Side-chain swaps in a nanobody against an RsbU N-terminal domain protein

The target was the phosphoserine phosphatase RsbU N-terminal domain-containing protein from Actinomycetes.

Target sequence: MTRLEDLLRDYRAAFLRYLPQRSEAALALGYQLGRNAIDDRVSLLNLVGVHHRVLAEVLAGAPEQDIPSITAAASDFLVEVLSTFDMAHRSVHDRPAPFPMHE

Starting nanobody, numbered sequentially along the chain: QVQLVESGGGLVQPGGSLRLSCAASGRDLDVPMLNWVRQPPGKGLEWVSGIFPKWGVTTYADSVEGRFTIIRDNDKKMVYLQMTSLKTEDTAVYYCAKGLLRNRGSPSFYEGQGTQVTVSS

All structures and binding outcomes here were predicted by computation, and none was measured in an experiment.

The first step, Thr59Gln at the edge of the binder's CDR2 loop, was disfavored by the calculation. Thr59 had rested against target Arg17 and hydrogen bonded to its backbone, whereas the variant could not be placed reliably on the target. Glutamine can also form hydrogen bonds, but its longer, more flexible side chain may have fitted poorly so near the target's backbone. The starting design was kept.

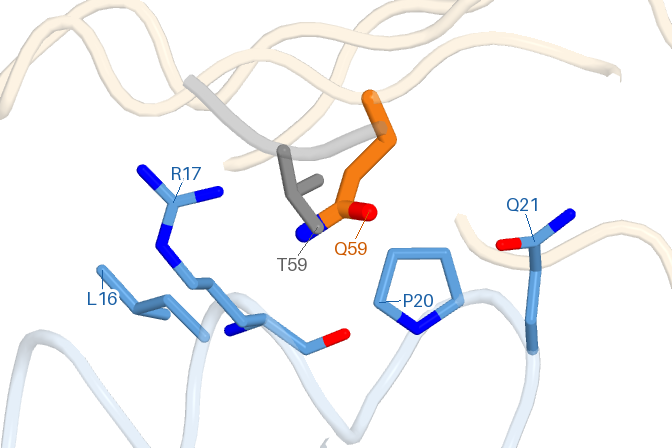
Thr59Gln beside target Leu16, Arg17, Pro20 and Gln21, with the old side chain gray, the new one orange and target residues blue. Here and below, any dashes link polar atoms that lie close in one sampled model; a bond that most other predictions lack is treated as absent in the text.

Step two, Met33Leu/Asn103Ser, was computed to be favorable. In CDR1, leucine lay against target Pro20 as methionine had, while position 103 in CDR3 held no steady contact either way. Binder Phe52 gained target Leu19 and Pro20, and Thr59 hydrogen bonded to target Gln21, although Leu100 left target Ala62. The shorter leucine may have let its neighbors settle closer, but the swaps were not tested separately. Both were carried forward.

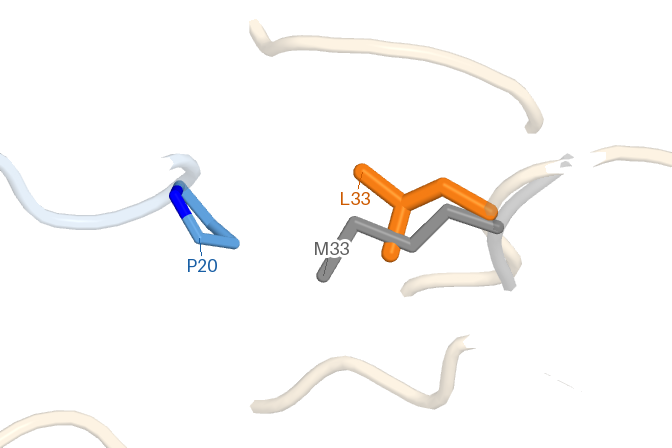
Met33Leu beside target Pro20.

Step three, Asp28Ile/Leu101Phe/Arg104Gly, was strongly favored and became the best design so far. Positions 28 in CDR1 and 104 in CDR3 had no lasting target contact before or after, and Phe101 only grazed target Pro20. The backbone of binder Leu100 gained a hydrogen bond to target Asp66, while those from binder Thr59 and Tyr60 to target Gln21 disappeared. These modest changes did not explain so large a gain.

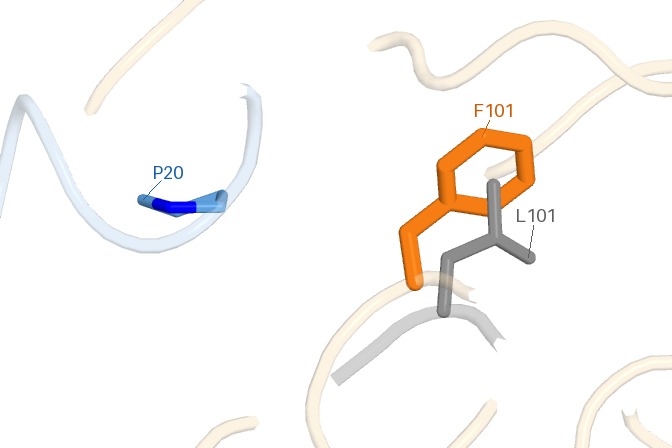
Leu101Phe beside target Pro20.

In step four, the calculation strongly disfavored Phe52Leu/Thr58Val in CDR2, and the pair was dropped. Phe52 had covered target Leu16, Leu19 and Pro20, but leucine met Arg12 and Leu16 as the binder shifted. Position 58 also lost its backbone hydrogen bond to target Arg17. Valine has the same backbone groups as threonine, so that loss probably reflected the movement, while leucine may have been too small to span the nonpolar patch.

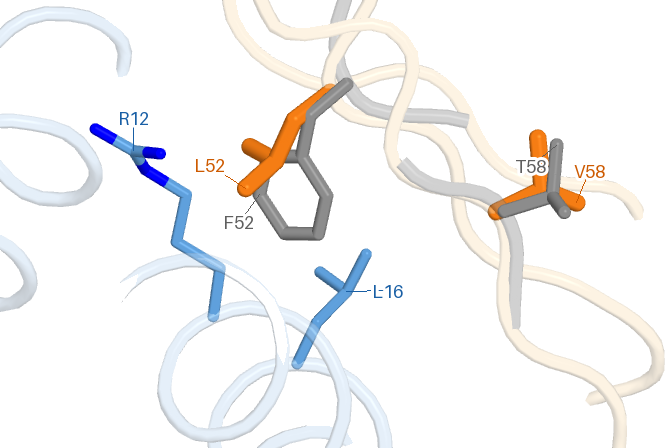
Phe52Leu/Thr58Val near target Arg12 and Leu16, with the old binder laid onto the new pose.

Step five, Trp55Tyr/Thr59Gly/Gly99Asn, was computed to be highly unfavorable. In CDR2, Trp55 had lain across target Arg12, Leu16, Glu57 and Val58, and Thr59 against target Arg17 and Pro20. Gly99 in CDR3 had just brushed target Asp66. The variant had no dependable binding arrangement and was discarded. Shrinking two contact residues or crowding the base of CDR3 could each have contributed.

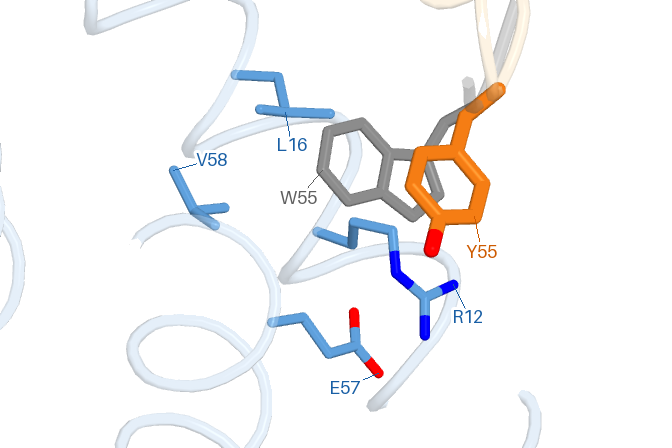
Trp55Tyr near target Arg12, Leu16, Glu57 and Val58, with the variant laid onto the earlier pose.

Ile28Leu/Ser106Thr, in step six, was disfavored and set aside. Neither position, in CDR1 and CDR3 respectively, touched the target consistently before or after. Binder Glu65 gained a salt bridge to target Arg17, but binder Val57 and Thr58 lost their hold on that arginine, and Pro32 left target Pro63. The effect was presumably indirect, perhaps through loop shape.

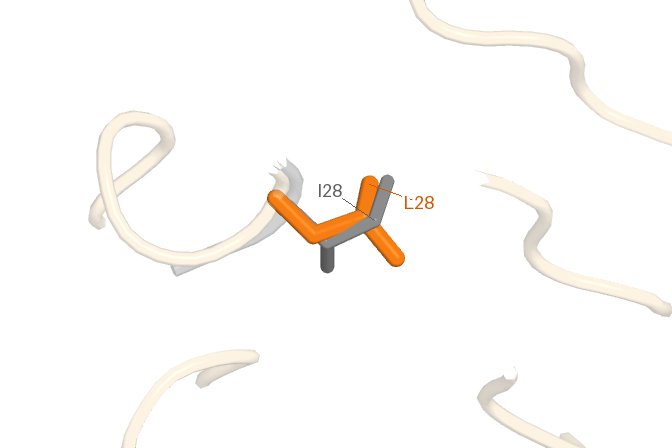
Ile28Leu, with the old binder laid onto the new pose and no target residue near enough to draw.

Step seven, Thr59Pro, was computed to be about neutral and was not adopted. Proline kept the packing against target Arg17 and Pro20 but lost threonine's hydrogen bond, and binder Pro32 slipped off target Pro63. Set beside the glutamine result, this suggested that a compact shape mattered more at position 59 than the hydrogen bond did.

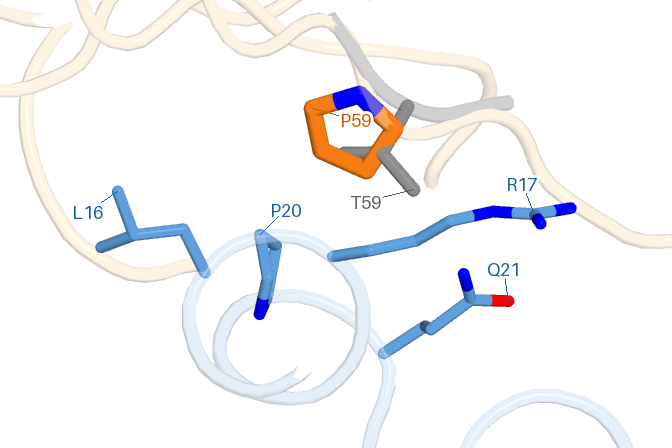
Thr59Pro beside target Leu16, Arg17, Pro20 and Gln21.

Step eight, Leu100Glu in CDR3, was strongly disfavored. Leucine had nestled against target Leu19 and Asp66, with its backbone hydrogen bonded to the aspartate. With glutamate, no trustworthy placement emerged. A negative charge between a hydrocarbon side chain and another acid would likely lose contact with water and be repelled as well. Leucine stayed.

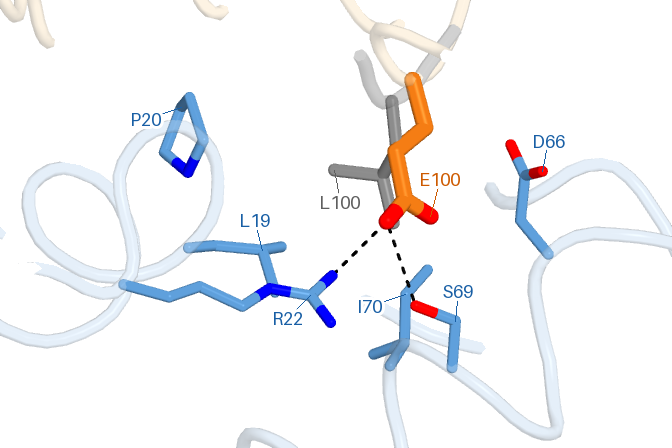
Leu100Glu among target Leu19, Arg22, Asp66 and Ile70.

The calculation disfavored step nine, Leu100Phe/Arg102Gln, so neither swap was kept. Phenylalanine retained target Leu19 and Asp66 and added Pro63 and Ile70, but the backbone hydrogen bond was gone. Binder Arg102 had formed a salt bridge with target Asp66 and a hydrogen bond to the backbone of target Gln65, whereas glutamine only skimmed target Arg22 and Ser69. Binder Pro32 and Val57 lost contacts too. The extra nonpolar packing apparently did not repay these losses.

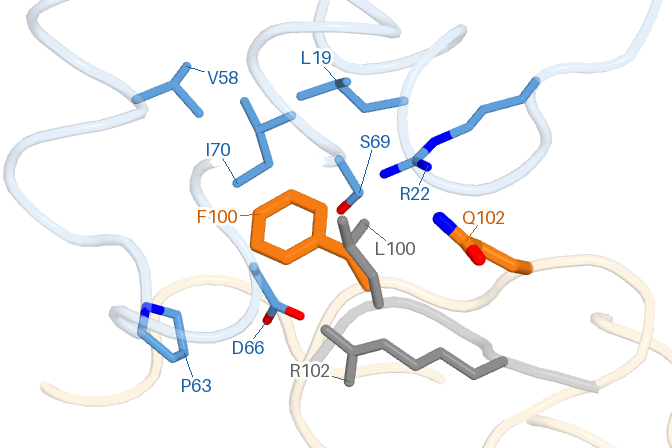
Leu100Phe/Arg102Gln among target Leu19, Arg22, Pro63, Asp66, Ser69 and Ile70.

Step ten, Pro32Phe in CDR1, was computed to be highly favorable. Proline had reached only target Pro63, but phenylalanine fitted against Val58, Gly61, Ala62, Pro63 and Ile70, a largely nonpolar site where a target loop joins two helices. Filling it with a ring probably buried more hydrophobic surface. Elsewhere, binder Leu33 regained target Pro20, Leu100 met target Ser69, and the Phe101 backbone hydrogen bonded to target Arg22, while binder Val57 and Thr58 gave up contacts around target Ala13 and Arg17. This became the best design so far.

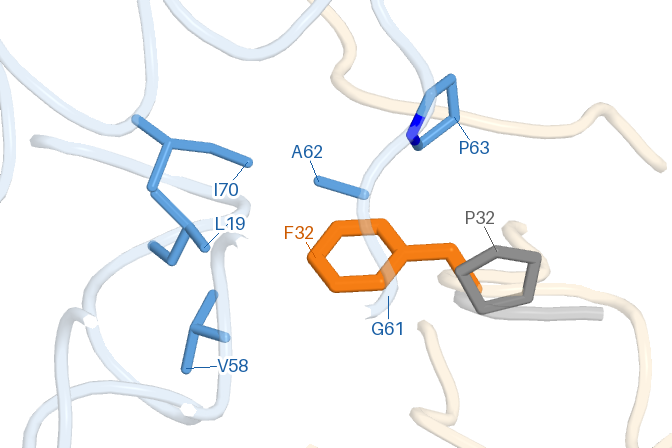
Pro32Phe among target Val58, Gly61, Ala62, Pro63 and Ile70.

Trp55Phe, in step eleven, left the calculation essentially unchanged. The smaller ring touched the same target residues, Arg12, Leu16, Glu57 and Val58, and only the contact between binder Leu100 and target Ser69 was lost. A nonpolar aromatic face thus seemed sufficient here, without tryptophan's extra bulk or ring nitrogen. Trp55 was retained.

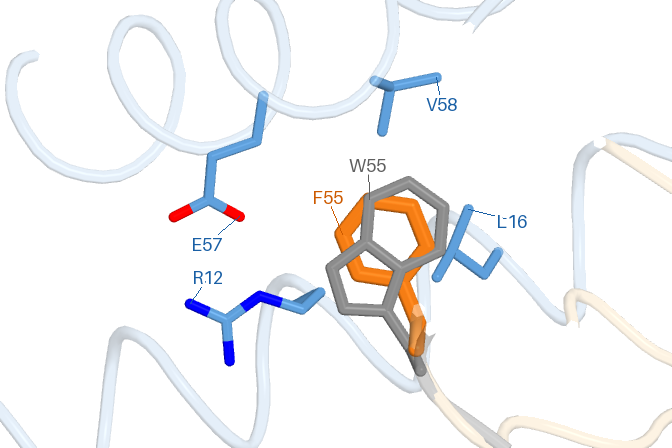
Trp55Phe beside target Arg12, Leu16, Glu57 and Val58.

Step twelve, Phe52Met/Thr59Tyr, was strongly disfavored and went no further. Methionine held target Leu16 and Leu19 but missed Pro20. Tyrosine added packing on target Leu16 and hydrogen bonded to its backbone instead of that of Arg17. Binder Glu65 gained a salt bridge to target Arg17, yet Trp55 lost target Val58 and Phe101 lost its bond to target Arg22. The missing ring at 52, the bulk at 59, or both may have unsettled the fit.

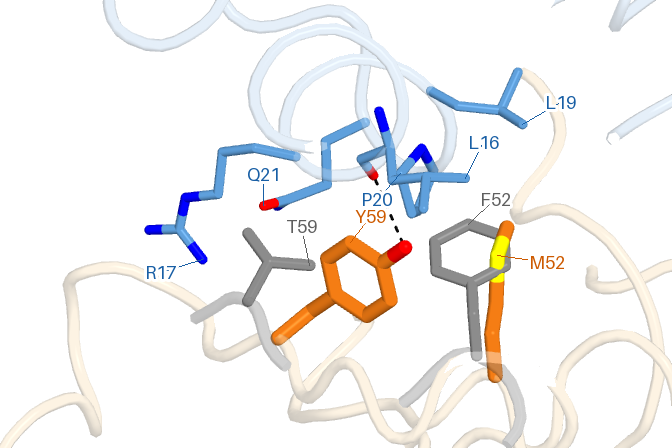
Phe52Met/Thr59Tyr beside target Leu16, Arg17, Leu19 and Pro20.

In step thirteen, Phe32Arg was computed to be highly unfavorable. Arginine hydrogen bonded to the backbone of target Val58 and Ala60 but packed only against Ala62. The binder moved, gaining a salt bridge from Arg102 to target Asp66 while its Leu33, Trp55 and Leu100 each lost an interaction. Polar bonds appeared a poor substitute for a ring in this hydrophobic site, and Phe32 remained.

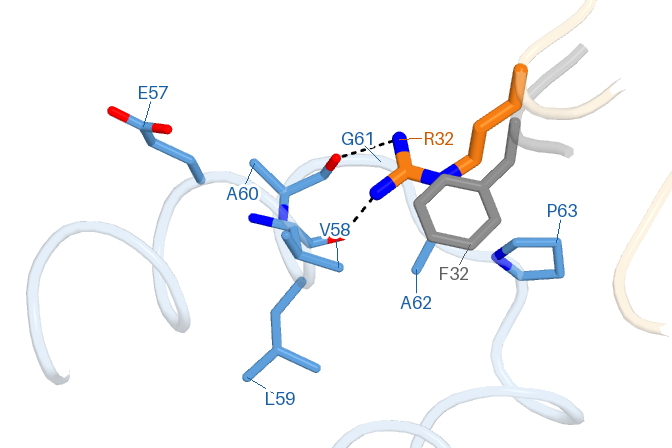
Phe32Arg beside the target stretch from Glu57 to Pro63.

Step fourteen, Phe52Leu/Leu100Ile, was heavily disfavored and was not taken up. Leu52 kept target Leu16 and Pro20 but lost Leu19. Ile100 preserved the backbone bond to target Asp66 and traded target Arg22 for Ile70. Binder Thr59 and Phe101 lost their hydrogen bonds, although Trp55 gained one to target Glu57. Both swaps preserved hydrophobic character, which suggested that shape mattered at one or both positions.

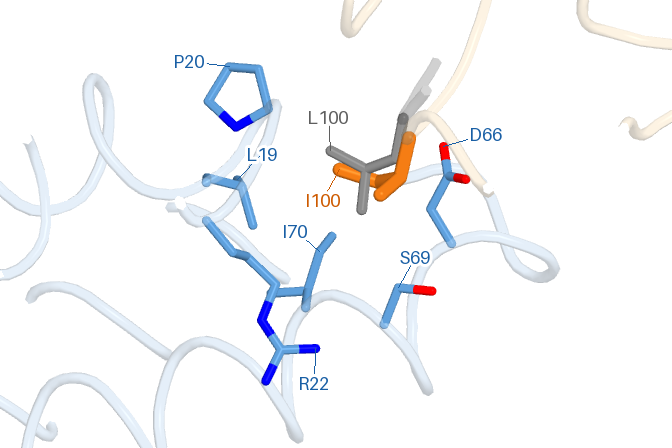
Leu100Ile among target Leu19, Arg22, Asp66, Ser69 and Ile70.

For step fifteen, Phe52Leu/Leu100Asn, the computed outcome was highly unfavorable, and the pair was discarded. Leu52 again missed target Leu19, and Asn100 kept only a faint touch on target Asp66. Binder Phe101 also lost its bond to target Arg22. Neither swapped position now covered target Leu19, and the polar asparagine was probably ill suited to doing so.

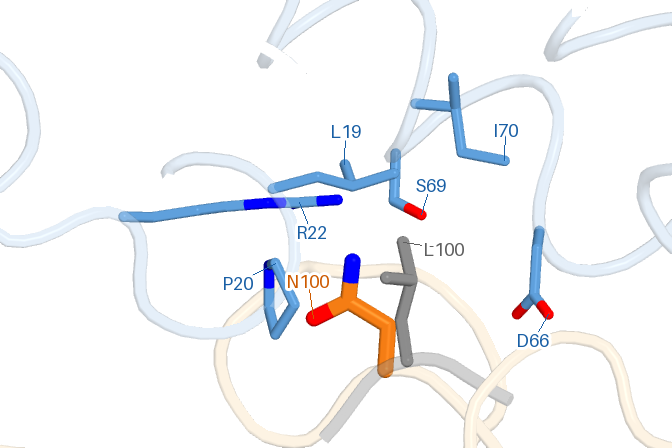
Leu100Asn among target Leu19, Arg22, Asp66 and Ser69.

Step sixteen, Phe52Leu/Trp55Lys/Leu100Trp, was strongly disfavored by the calculation. Leu52 touched only target Leu16, and Lys55 found no stable partner. Trp100 spread over target Leu16, Leu19, Pro20, Val58 and Ile70, but the binder shifted and its Phe32 lost target Val58, Gly61 and Ile70. The large indole may have competed with Phe32 for the same surface, though the loss of both CDR2 rings could equally have been responsible. None of the swaps was kept.

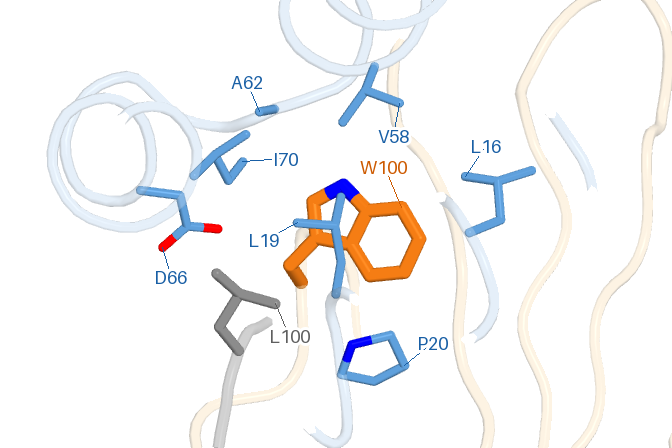
Leu100Trp among target Leu16, Leu19, Pro20, Val58, Asp66 and Ile70.

Val57Ile in CDR2, step seventeen, was neither favored nor disfavored. The slightly longer side chain kept target Leu16 and also reached Ala13, with no changes elsewhere. That extra contact seemed to be worth little, and valine stayed.

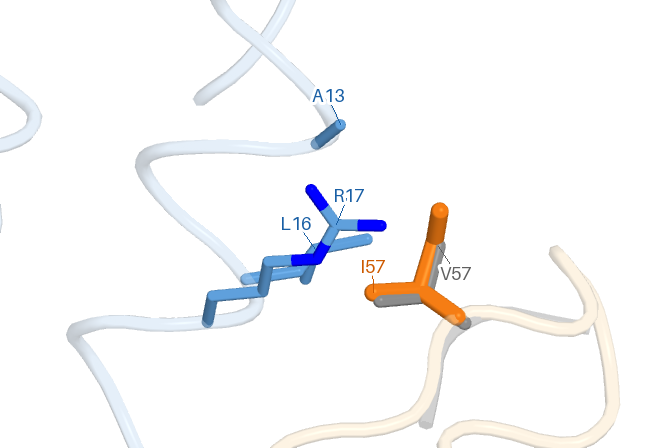
Val57Ile beside target Ala13, Leu16 and Arg17.

Step eighteen, Lys54Tyr in CDR2, was computed to be highly unfavorable and was rejected. Lysine had made only glancing contact with target Glu57, yet the variant could not be positioned with confidence. Lost attraction to the glutamate or crowding by the rigid ring was possible, but the contacts alone did not account for the result.

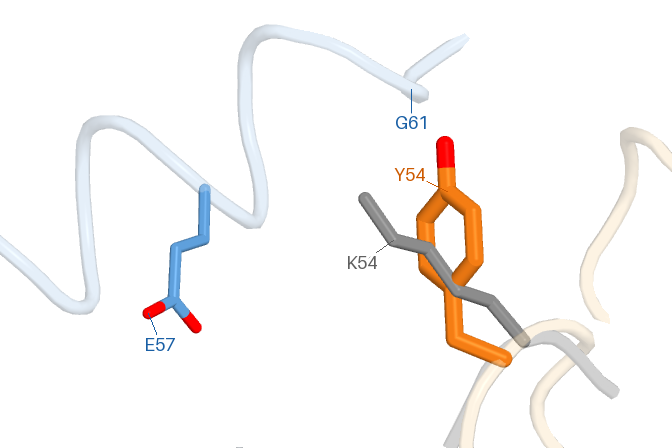
Lys54Tyr near target Glu57 and Gly61, with the variant laid onto the earlier pose.

The best design overall came from step ten and carried Asp28Ile/Pro32Phe/Met33Leu/Leu101Phe/Asn103Ser/Arg104Gly. The calculation strongly favored it over the start, and its interface was predicted with confidence.

Final sequence: QVQLVESGGGLVQPGGSLRLSCAASGRILDVFLLNWVRQPPGKGLEWVSGIFPKWGVTTYADSVEGRFTIIRDNDKKMVYLQMTSLKTEDTAVYYCAKGLFRSGGSPSFYEGQGTQVTVSS

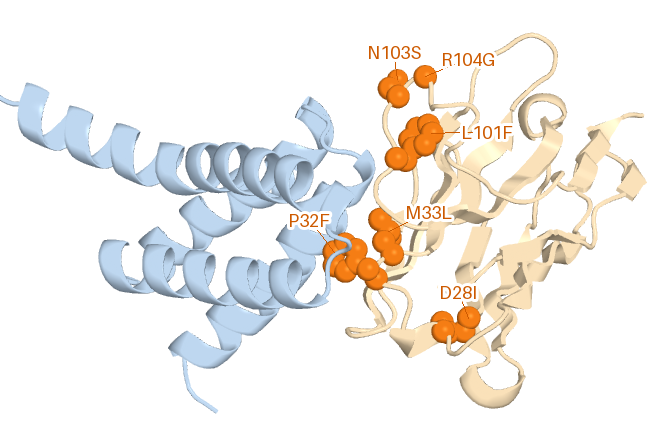
The whole final complex, with the target pale blue, the binder pale orange and side chains that differ from the start as orange spheres.

Taken together, the predictions favored a binder that covered two neighboring nonpolar areas of the target, one at Leu16, Leu19 and Pro20 and the other around Val58, Pro63 and Ile70. The clearest preference was for phenylalanine at binder position 32, over proline or arginine. Position 55 accepted tryptophan or phenylalanine. Every variant lacking Phe52 fared far worse, although that residue was never swapped alone. Leucine was preferred at 100, with its backbone bonded to target Asp66, and a compact threonine or proline at 59. Binder Leu33 and Trp47 added packing on target Pro20, valine or isoleucine served at 57, and the Phe101 backbone and Arg102 supplied hydrogen bonds to target Arg22 and Ser69, respectively.

The predictions argued most directly against arginine at binder position 32, glutamate at 100, glutamine at 59 and tyrosine at 54. Other replacements at 100, glycine or tyrosine at 59, and tyrosine or lysine at 55 were tried only in combinations, all disfavored. New hydrogen bonds and salt bridges did not rescue variants that disturbed the nonpolar packing, so the calculation favored preserving that fit first.